Substitutions in a minibinder against a phage-associated protein

The surface that the binder covered on this phage-associated protein had two parts: a long loop rich in acidic and polar residues, and a short helical stretch with the loop just after it. The binder was a 93-residue design with three helices. All effects on binding described here come from computed structures and rankings, not measurements, and may be mistaken.

Target sequence: MNQLVSAVEVAKLLLSYDPEREYFSDNKLISVEEDEVEPTQGNFRINKMLHICQMLHYAKYREPLFFEDLRAYKRGAIVYPIYKGFFNLYRQMLKPEEIQLNPKKKSFISKIYHYFKNYQNEQLEIFSHDDISWKQTWQRENDDDRMIINEENKKFYRDLLSHIVREVEFYQDAPIMNIN

Starting binder sequence: DDDDDDEEEIYEILQDDSLSPEAKVLFILRVFVRMLFRKIFKILKKLFKQVKDDDDMSDEEKKEMKAKIKELMKESEKIENKLQVALLKAAHQ

Structure prediction before any mutation:
């Protein structure tokens, strides 16, 4: 029924929607107001998208989308193999039809990408920090950054993210969303 | 640290048997472009701090100069991305 996929395939699909790399750019940018070195825009954004995909998959289906662990970094959750190997995926320039994921998973991931690509990086970071699993991991007093998804976390996703799942599912590529 | 990440990426490119020698050169050039723009951003960050700390400028002058420096940073980011994509497309030919 549910077949766990690799976050690598999810990342390949996400990148395939951005063939000009305008969203998942390989630019490394240090903010004028921050002292810390940041990953590239694309590496940051793809890891936030992966985190969102996993959270919303738990919210909708009560199970993970991909089998790789999330890790709690300062600016939110990451998937370490994707974080470390971003350039190897970035350079491949694959088309969506070349990605080996079933149509339901592609539709799920596509809707998330098109909904959340309009978010600013700061909003993506807030979404990642709001995950109770991220908060629990970040507050640990050891070096273990692996995020554990227990039954409390799964309940959190269902209870608080289901409305977002519905918004994502019914989202159309409208030119501009009104902010009221 | 950034230098260690760049060195690691260069080694990974060199060791990637799926890349032609020509593609390897182009991908390594992309790392050098990133290093160059990192220096540019450090300069813009230093200028931003100098404006912030300038005792002779009014608050309005500081606000305008800070906004201009932020705009220059965004334009530099766009230029880097266009160059990076052009190099990537050349590597695929």
């Amino acid at each position: 029924m549910n077949q766990l996929v690799s976050a690598v395939e999810v990342a390949k699909l996400l990148l395939s929607y951005d063939p000009e790399r305008e969203y998942f750019s390989d630019n490394k940018l240090i903010s004028v107001e921050e002292d810390e070195v940041e990953p590239t825009q694309g590496n940051f954004r793809i890891n936030k998208m992966l985190h969102i995909c996993q959270m919303l998959h738990y919210a909708k289906y009560r199970e993970p989308l991909f089998f790789e662990d999330l890790r709690a970094y300062k600016r939110g959750a990451i998937v370490y193999p994707i974080y470390k190997g971003f350039f190897n995926l970035y350079r491949q320039m694959l088309k969506p039809e070349e990605i080996q994921l079933n149509p339901k998973k592609k539709s799920f991931i596509s809707k998330i990408y098109h909904y959340f690509k309009n978010y600013q990086n700061e909003q993506l970071e807030i979404f990642s920090h709001d995950d109770i699993s991220w908060k629990q991991t970040w507050q640990r007093e050891n070096d273990d950054d692996r995020m554990i998804i227990n039954e409390e976390n799964k309940k959190f996703y269902r209870d608080l993210l289901s409305h977002i799942v519905r918004e994502v599912e019914f989202y159309q590529d409208a030119p501009i969303m009104n902010i009221n | 640290d950034d230098d260690d990440d760049d060195e690691e990426e260069i080694y990974e490119i060199l060791q990637d048997d799926s890349l032609s020698p020509e593609a390897k050169v182009l991908f390594i050039l992309r790392v050098f472009v990133r290093m160059l723009f990192r220096k540019i951003f450090k300069i813009l960050k230093k200028l931003f701090k100098q404006v912030k700390d300038d005792d002779d400028m009014s608050d309005e002058e500081k606000k305008e100069m800070k906004a201009k420096i932020k705009e220059l940073m965004k334009e530099s980011e766009k230029i880097e991305n266009k160059l990076q994509v052009a190099l990537l497309k050349a590597a695929h030919q």

In the starting model, binder helices 1 and 2 lay against target F87, with helix 2 also reaching Y90 and R91. Helices 2 and 3 met the long loop, between target E20 and E34, and the end of helix 3 rested on target Y90 to M93. Each step was compared with the parent sequence, the best design up to that point.

The first step, V85L, ranked far lower than the parent sequence. Valine in binder helix 3 had packed against target E20, whereas the leucine variant could not be placed on the target with confidence. The longer side chain may not have fitted beside the loop, though an uncertain model could not show this. Valine stayed.

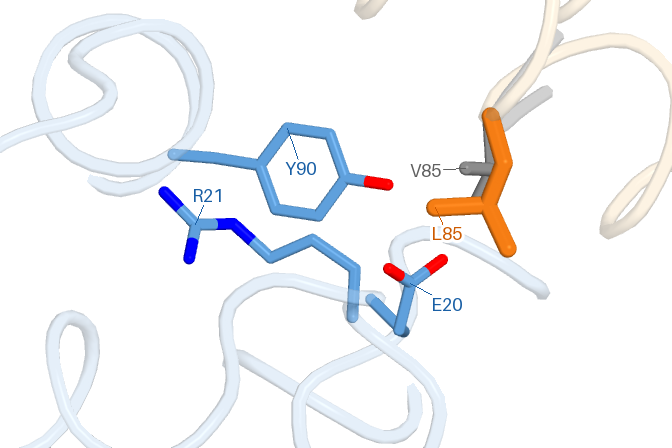
V85L is shown with target E20, R21 and Y90, with the old side chain gray, the new one orange and target residues blue. Dashes in these pictures mark polar contacts in a single prediction; a bond that most other predictions lack is treated as absent in the text.

L19E left the ranking about where it was. The leucine, in a binder loop, had only grazed target R91, and glutamate formed a salt bridge with it. Exposed charges are already well solvated by water, which may explain why pairing them brought no clear gain. The substitution was not kept.

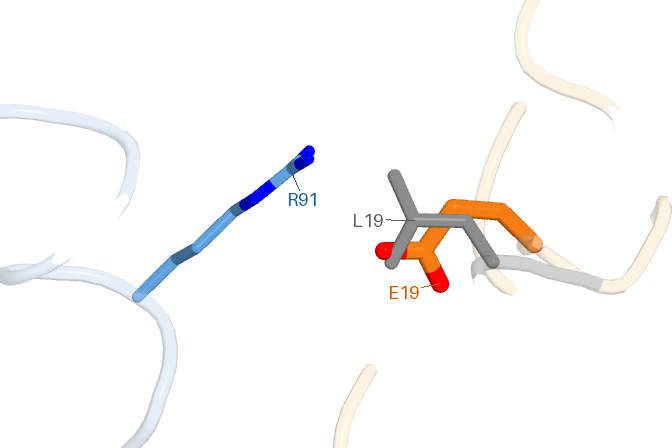
L19E is shown with target R91.

H92N was predicted to stabilize the complex. Near the end of helix 3, histidine had hydrogen-bonded to the backbone of target R91 and packed against Q92 and M93. Asparagine kept the hydrogen bond without the packing, and binder D16 lost its salt bridge to R91. A small polar group apparently sufficed here, although the contacts did not explain the gain. H92N entered the parent sequence.

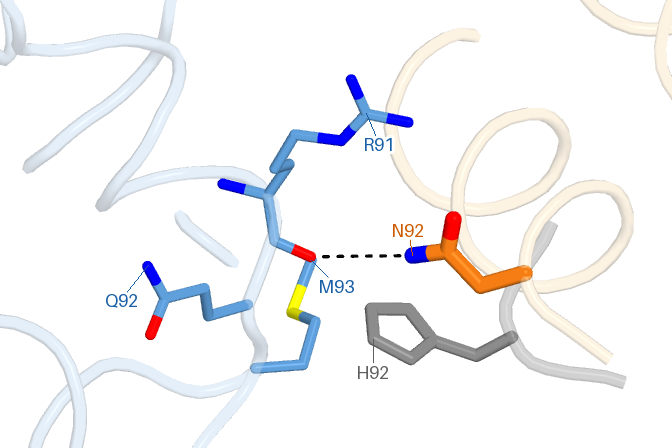
H92N is shown with target R91, Q92 and M93.

Next came F27N+R30N in helix 2, which ranked higher. Binder position 27 packed against target R91 both before and after. At position 30, arginine had by then only brushed target F87 and Y90, while asparagine packed against F87. Helix 1 also gained contacts, with binder D5 pairing with target K84, E9 meeting F87 and I13 meeting R91, although binder K70 and K89 lost packing. Smaller side chains may have let the helices settle closer to this patch. Both substitutions were carried forward, and neither could be credited alone.

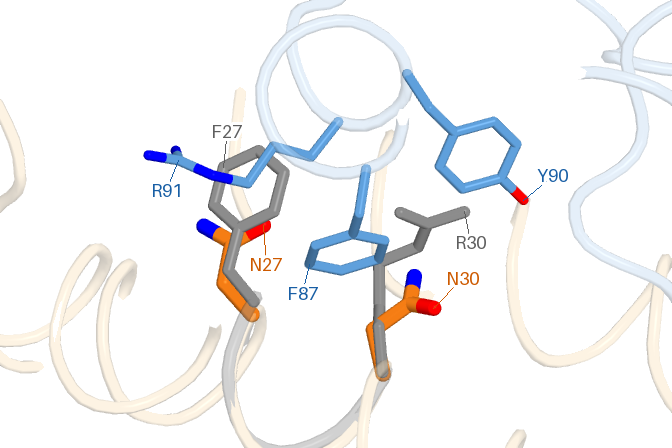
F27N+R30N is shown with target F87, Y90 and R91, the old binder laid onto the new pose.

With N81I, the design ranked lower. This asparagine in helix 3 had sat loosely among target E20, R21, E22, S25, N27 and Y90. Isoleucine packed against S25 and binder E77 gained a hydrogen bond to target N27, but binder contacts with K84 and R91 were lost. A branched hydrocarbon probably suited these polar surroundings poorly, and asparagine was retained.

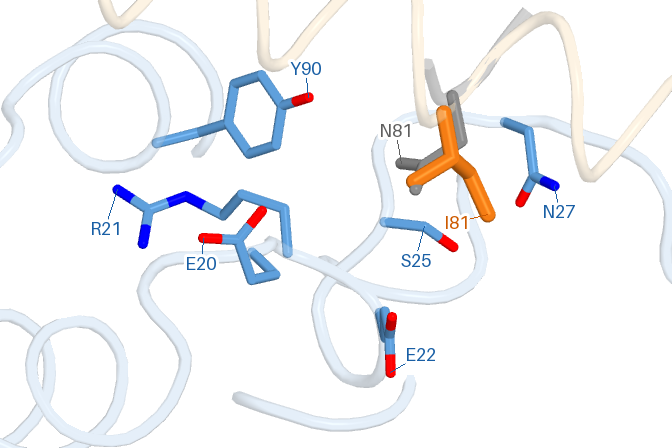
N81I is shown with target E20, R21, E22, S25, N27 and Y90.

The charge reversal E80K, also in helix 3, was predicted to stabilize the complex. Glutamate had merely packed against target N27. Lysine formed a salt bridge with target D26 and hydrogen bonds to the D26 backbone and to N27. A positive hydrogen-bond donor plausibly suited this acidic loop, enough to outweigh the loss of binder E77's hydrogen bonds and the D5 salt bridge. K80 became part of the parent sequence.

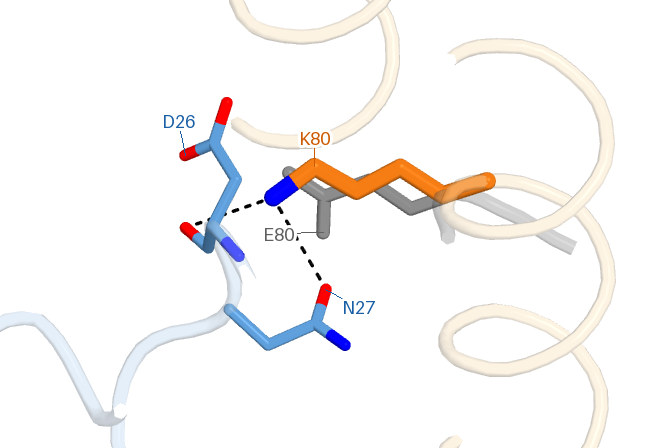
E80K is shown with target D26 and N27.

I13D was predicted to destabilize the complex severely. Isoleucine in helix 1 had packed against target R91, and aspartate replaced that packing with a salt bridge. Arginine offers a hydrocarbon stem as well as a charged tip, and nonpolar contact seemed to matter more at this position. Aspartate also tends to weaken helices. The substitution was discarded.

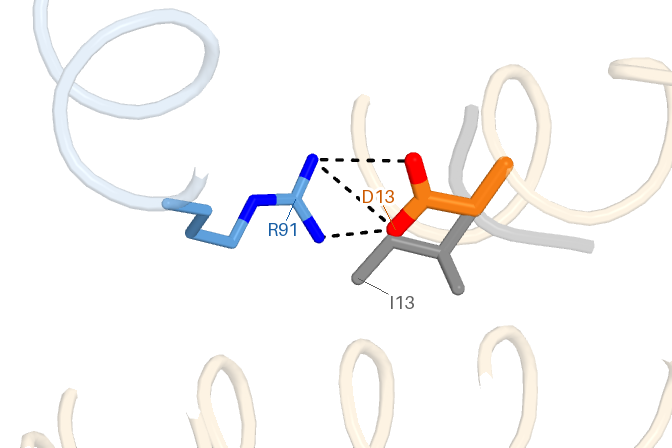
I13D is shown with target R91.

R34A made no appreciable difference to the ranking. The helix 2 arginine had packed against target D26 and F87 and formed a salt bridge with D26, which alanine scarcely reached. Meanwhile binder K45 and E77 gained hydrogen bonds to the long loop, and binder R38 came near the like-charged target K28. Gains and losses may have balanced, and the parent sequence kept R34.

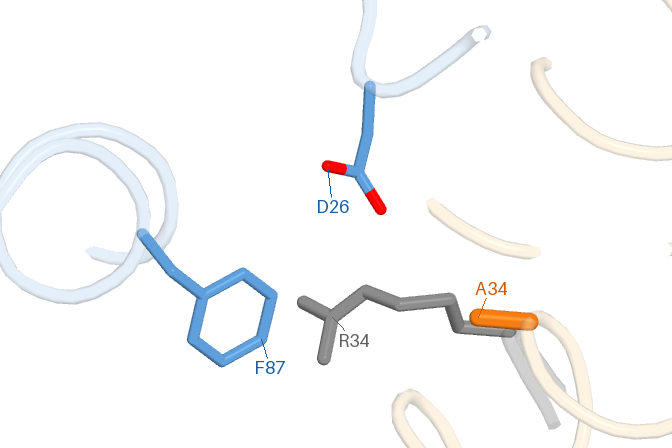
R34A is shown with target D26 and F87.

For K74R, predicted stability was essentially unchanged. Neither side chain at this helix 3 position held a lasting contact with the target, and the positive charge was conserved, so the interface had little to respond to. Lysine remained.

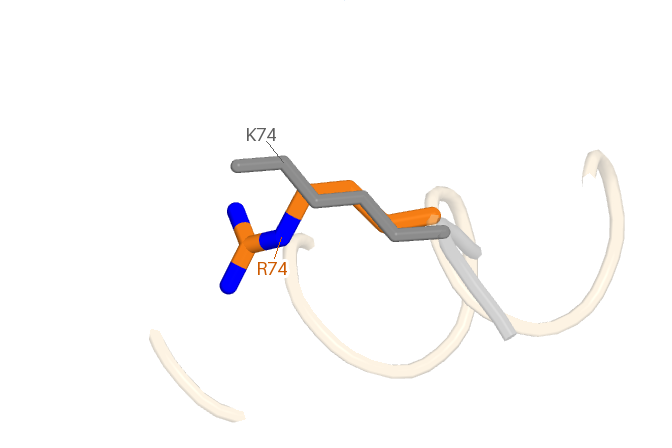
K74R is shown with no target residue near enough to be drawn.

The paired substitutions K80S+N81E ranked much lower. Serine lost all of the lysine's bonds to target D26 and N27. Binder N81, which in this parent sequence hydrogen-bonded to the backbone of target E20, became a glutamate packed against S25. Contacts with target K28, I30 and E20 disappeared elsewhere too. Removing a positive charge and adding a negative one beside an acidic loop probably both hurt, but their shares could not be separated. Neither was kept.

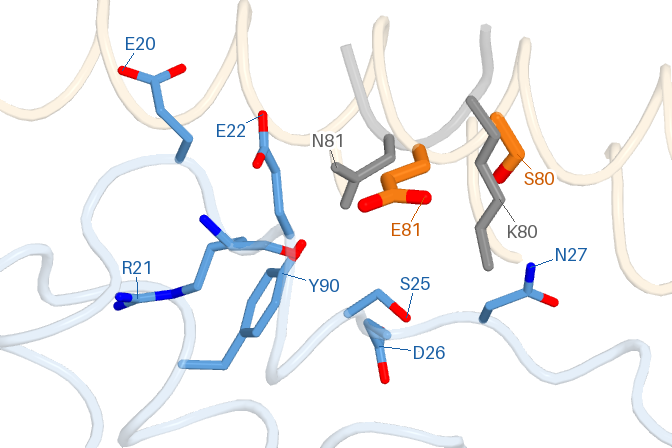
K80S+N81E is shown with target E20, R21, E22, S25, D26, N27 and Y90.

F48R+Q84M was predicted to destabilize the complex. Phenylalanine in helix 2 had packed against target V32, while arginine made only glancing contact with E34. In helix 3, methionine packed against target D26, F87 and Y90 but could not keep the glutamine's hydrogen bond to D26. Binder M73 also came away from target I30. Either the weakened nonpolar cover on the loop or the missing hydrogen bond could have been responsible, and the pair was dropped.

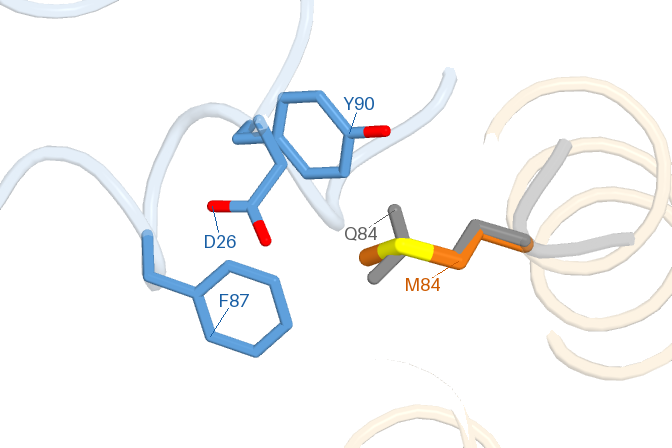
Q84M, from the pair F48R+Q84M, is shown with target D26, F87 and Y90.

I13V ranked higher than the parent sequence. Valine packed against target R91 as isoleucine had, and binder E77 regained a backbone hydrogen bond with target N27. Trimming one methyl group preserved the nonpolar contact and perhaps allowed the binder to seat more comfortably. V13 was carried forward.

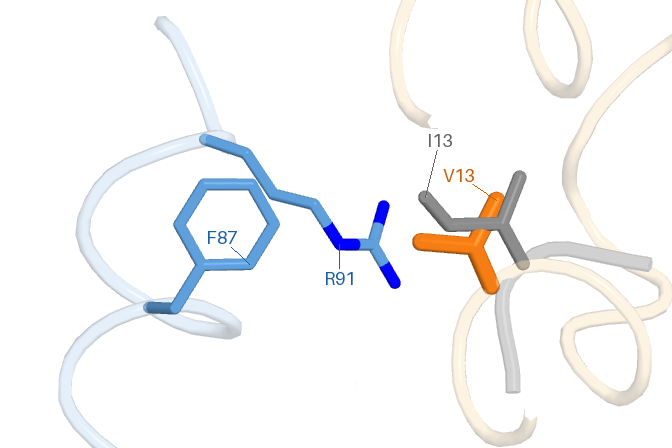
I13V is shown with target F87 and R91.

At the same position, V13E ranked lower. Glutamate exchanged packing on target R91 for a salt bridge, while binder E8 lost its pairing with target K84 and binder F41 left target I30. Both acids tried here had thus paired with R91 and fared worse than the nonpolar residue they replaced, suggesting that the charge pair did not repay the lost packing. Valine stayed.

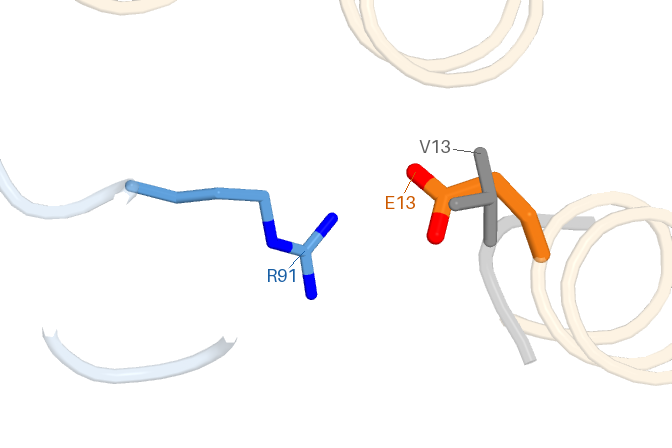
V13E is shown with target R91, the old binder laid onto the new pose.

Together, D2W+N30K were predicted to destabilize the complex. Aspartate at the start of helix 1 had formed a salt bridge with target K28, whereas tryptophan found no stable partner. At binder position 30, lysine packed against target Y90 instead of F87. Binder R34 gained packing, but binder N27, V31 and F41 lost theirs on target R91, F87 and I30, respectively. The missing salt bridge or the return of a long basic residue at 30 might each have contributed. Both substitutions were set aside.

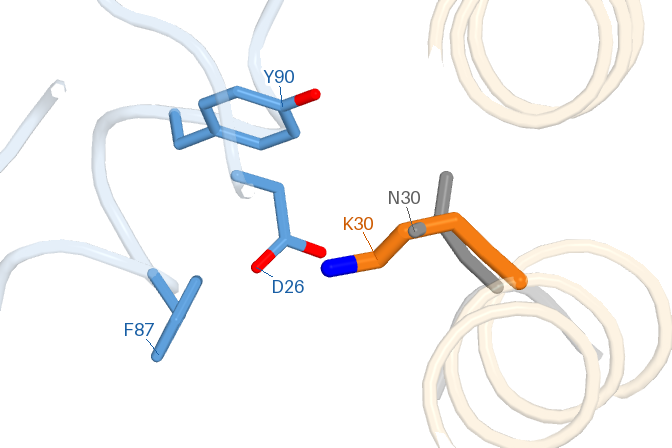
N30K, from the pair D2W+N30K, is shown with target D26, F87 and Y90.

E77L lowered the design's rank. The helix 3 glutamate had packed against target N27 and I30, with a backbone hydrogen bond to N27. Leucine kept only the N27 packing, and binder F41, F48 and Q84 also lost packing along the loop. Glutamate's polar end may have helped hold the loop against the binder, and it was retained.

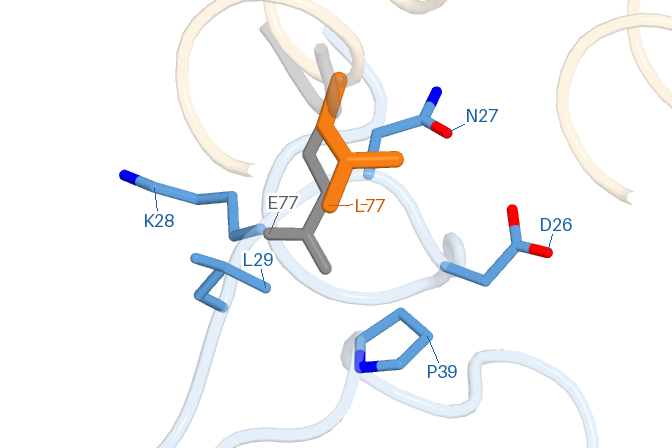
E77L is shown with target D26, N27, K28, L29 and P39, the old binder laid onto the new pose.

A86K ranked about level with the parent sequence. Although it lay next to binder V85 in helix 3, position 86 made no persistent target contact as either alanine or lysine. The added charge presumably sat in solvent, and it was not adopted.

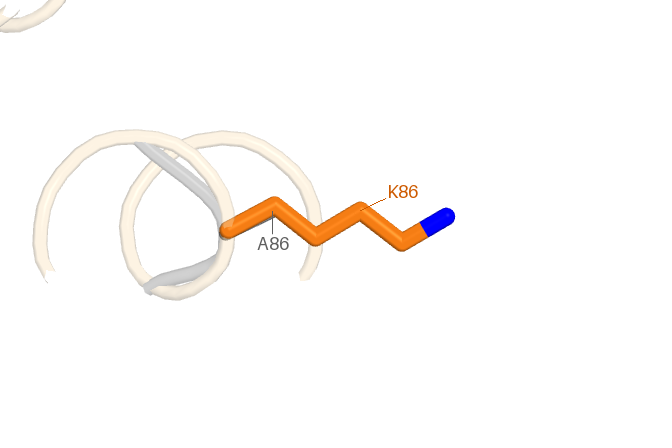
A86K is shown with no target residue near enough to be drawn.

L88V neither stabilized nor destabilized the predicted complex to any clear degree. Both leucine and valine packed against target Y90, R91 and M93, so this site near the end of helix 3 appeared to tolerate a shorter nonpolar side chain. The parent sequence kept leucine.

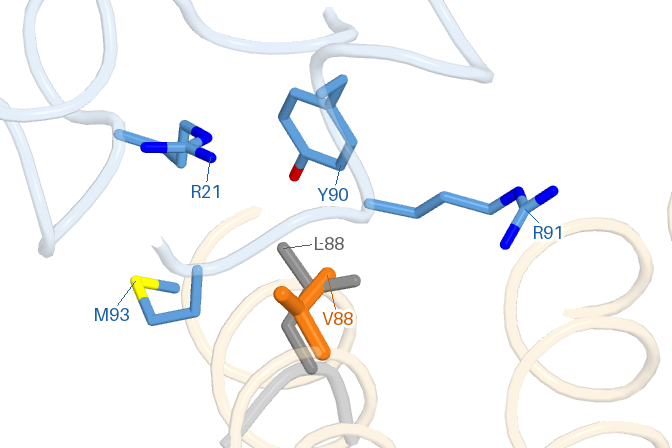
L88V is shown with target R21, Y90, R91 and M93.

The best design overall carried I13V+F27N+R30N+E80K+H92N. It ranked far higher than the starting binder, and its interface was predicted with confidence.

Final binder sequence: DDDDDDEEEIYEVLQDDSLSPEAKVLNILNVFVRMLFRKIFKILKKLFKQVKDDDDMSDEEKKEMKAKIKELMKESEKIKNKLQVALLKAANQ

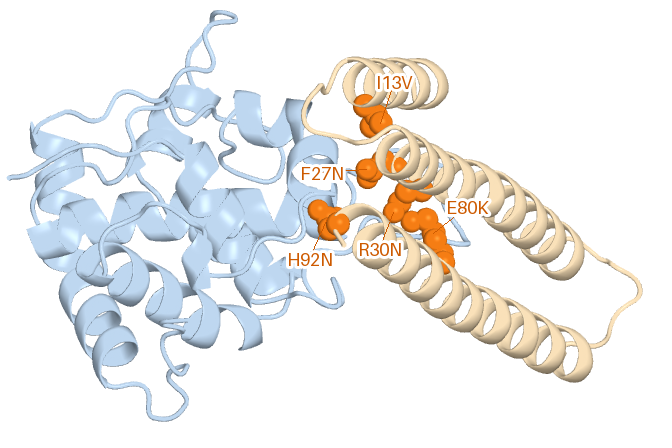
The whole final complex is shown with the target pale blue, the binder pale orange and the side chains that differ from the start as orange spheres.

On the target's helical patch, the predictions favored compact side chains that packed against F87 and R91: valine at binder position 13, asparagines at 27 and 30 (tested as a pair), and leucine or valine at 88. A small polar residue at 92 served to bond with the adjoining target backbone.

Along the long loop, they favored lysine at binder position 80, facing target D26 and N27, together with polar E77 and N81, and valine at 85 against target E20. Binder F41, F48 and M73 covered target I30 and V32, Q84 bonded to D26, and D2 paired with K28, although none of these was tested alone. Positions 19, 34, 74 and 86 tolerated the substitutions tried.

The predictions argued against acids at binder position 13, nonpolar replacements at 77 or 81, leucine at 85, and the combined loss of K80 and addition of an acid at 81. A new salt bridge was no guarantee of a higher rank: the favored one faced the acidic loop, while those added at target R91 brought no gain.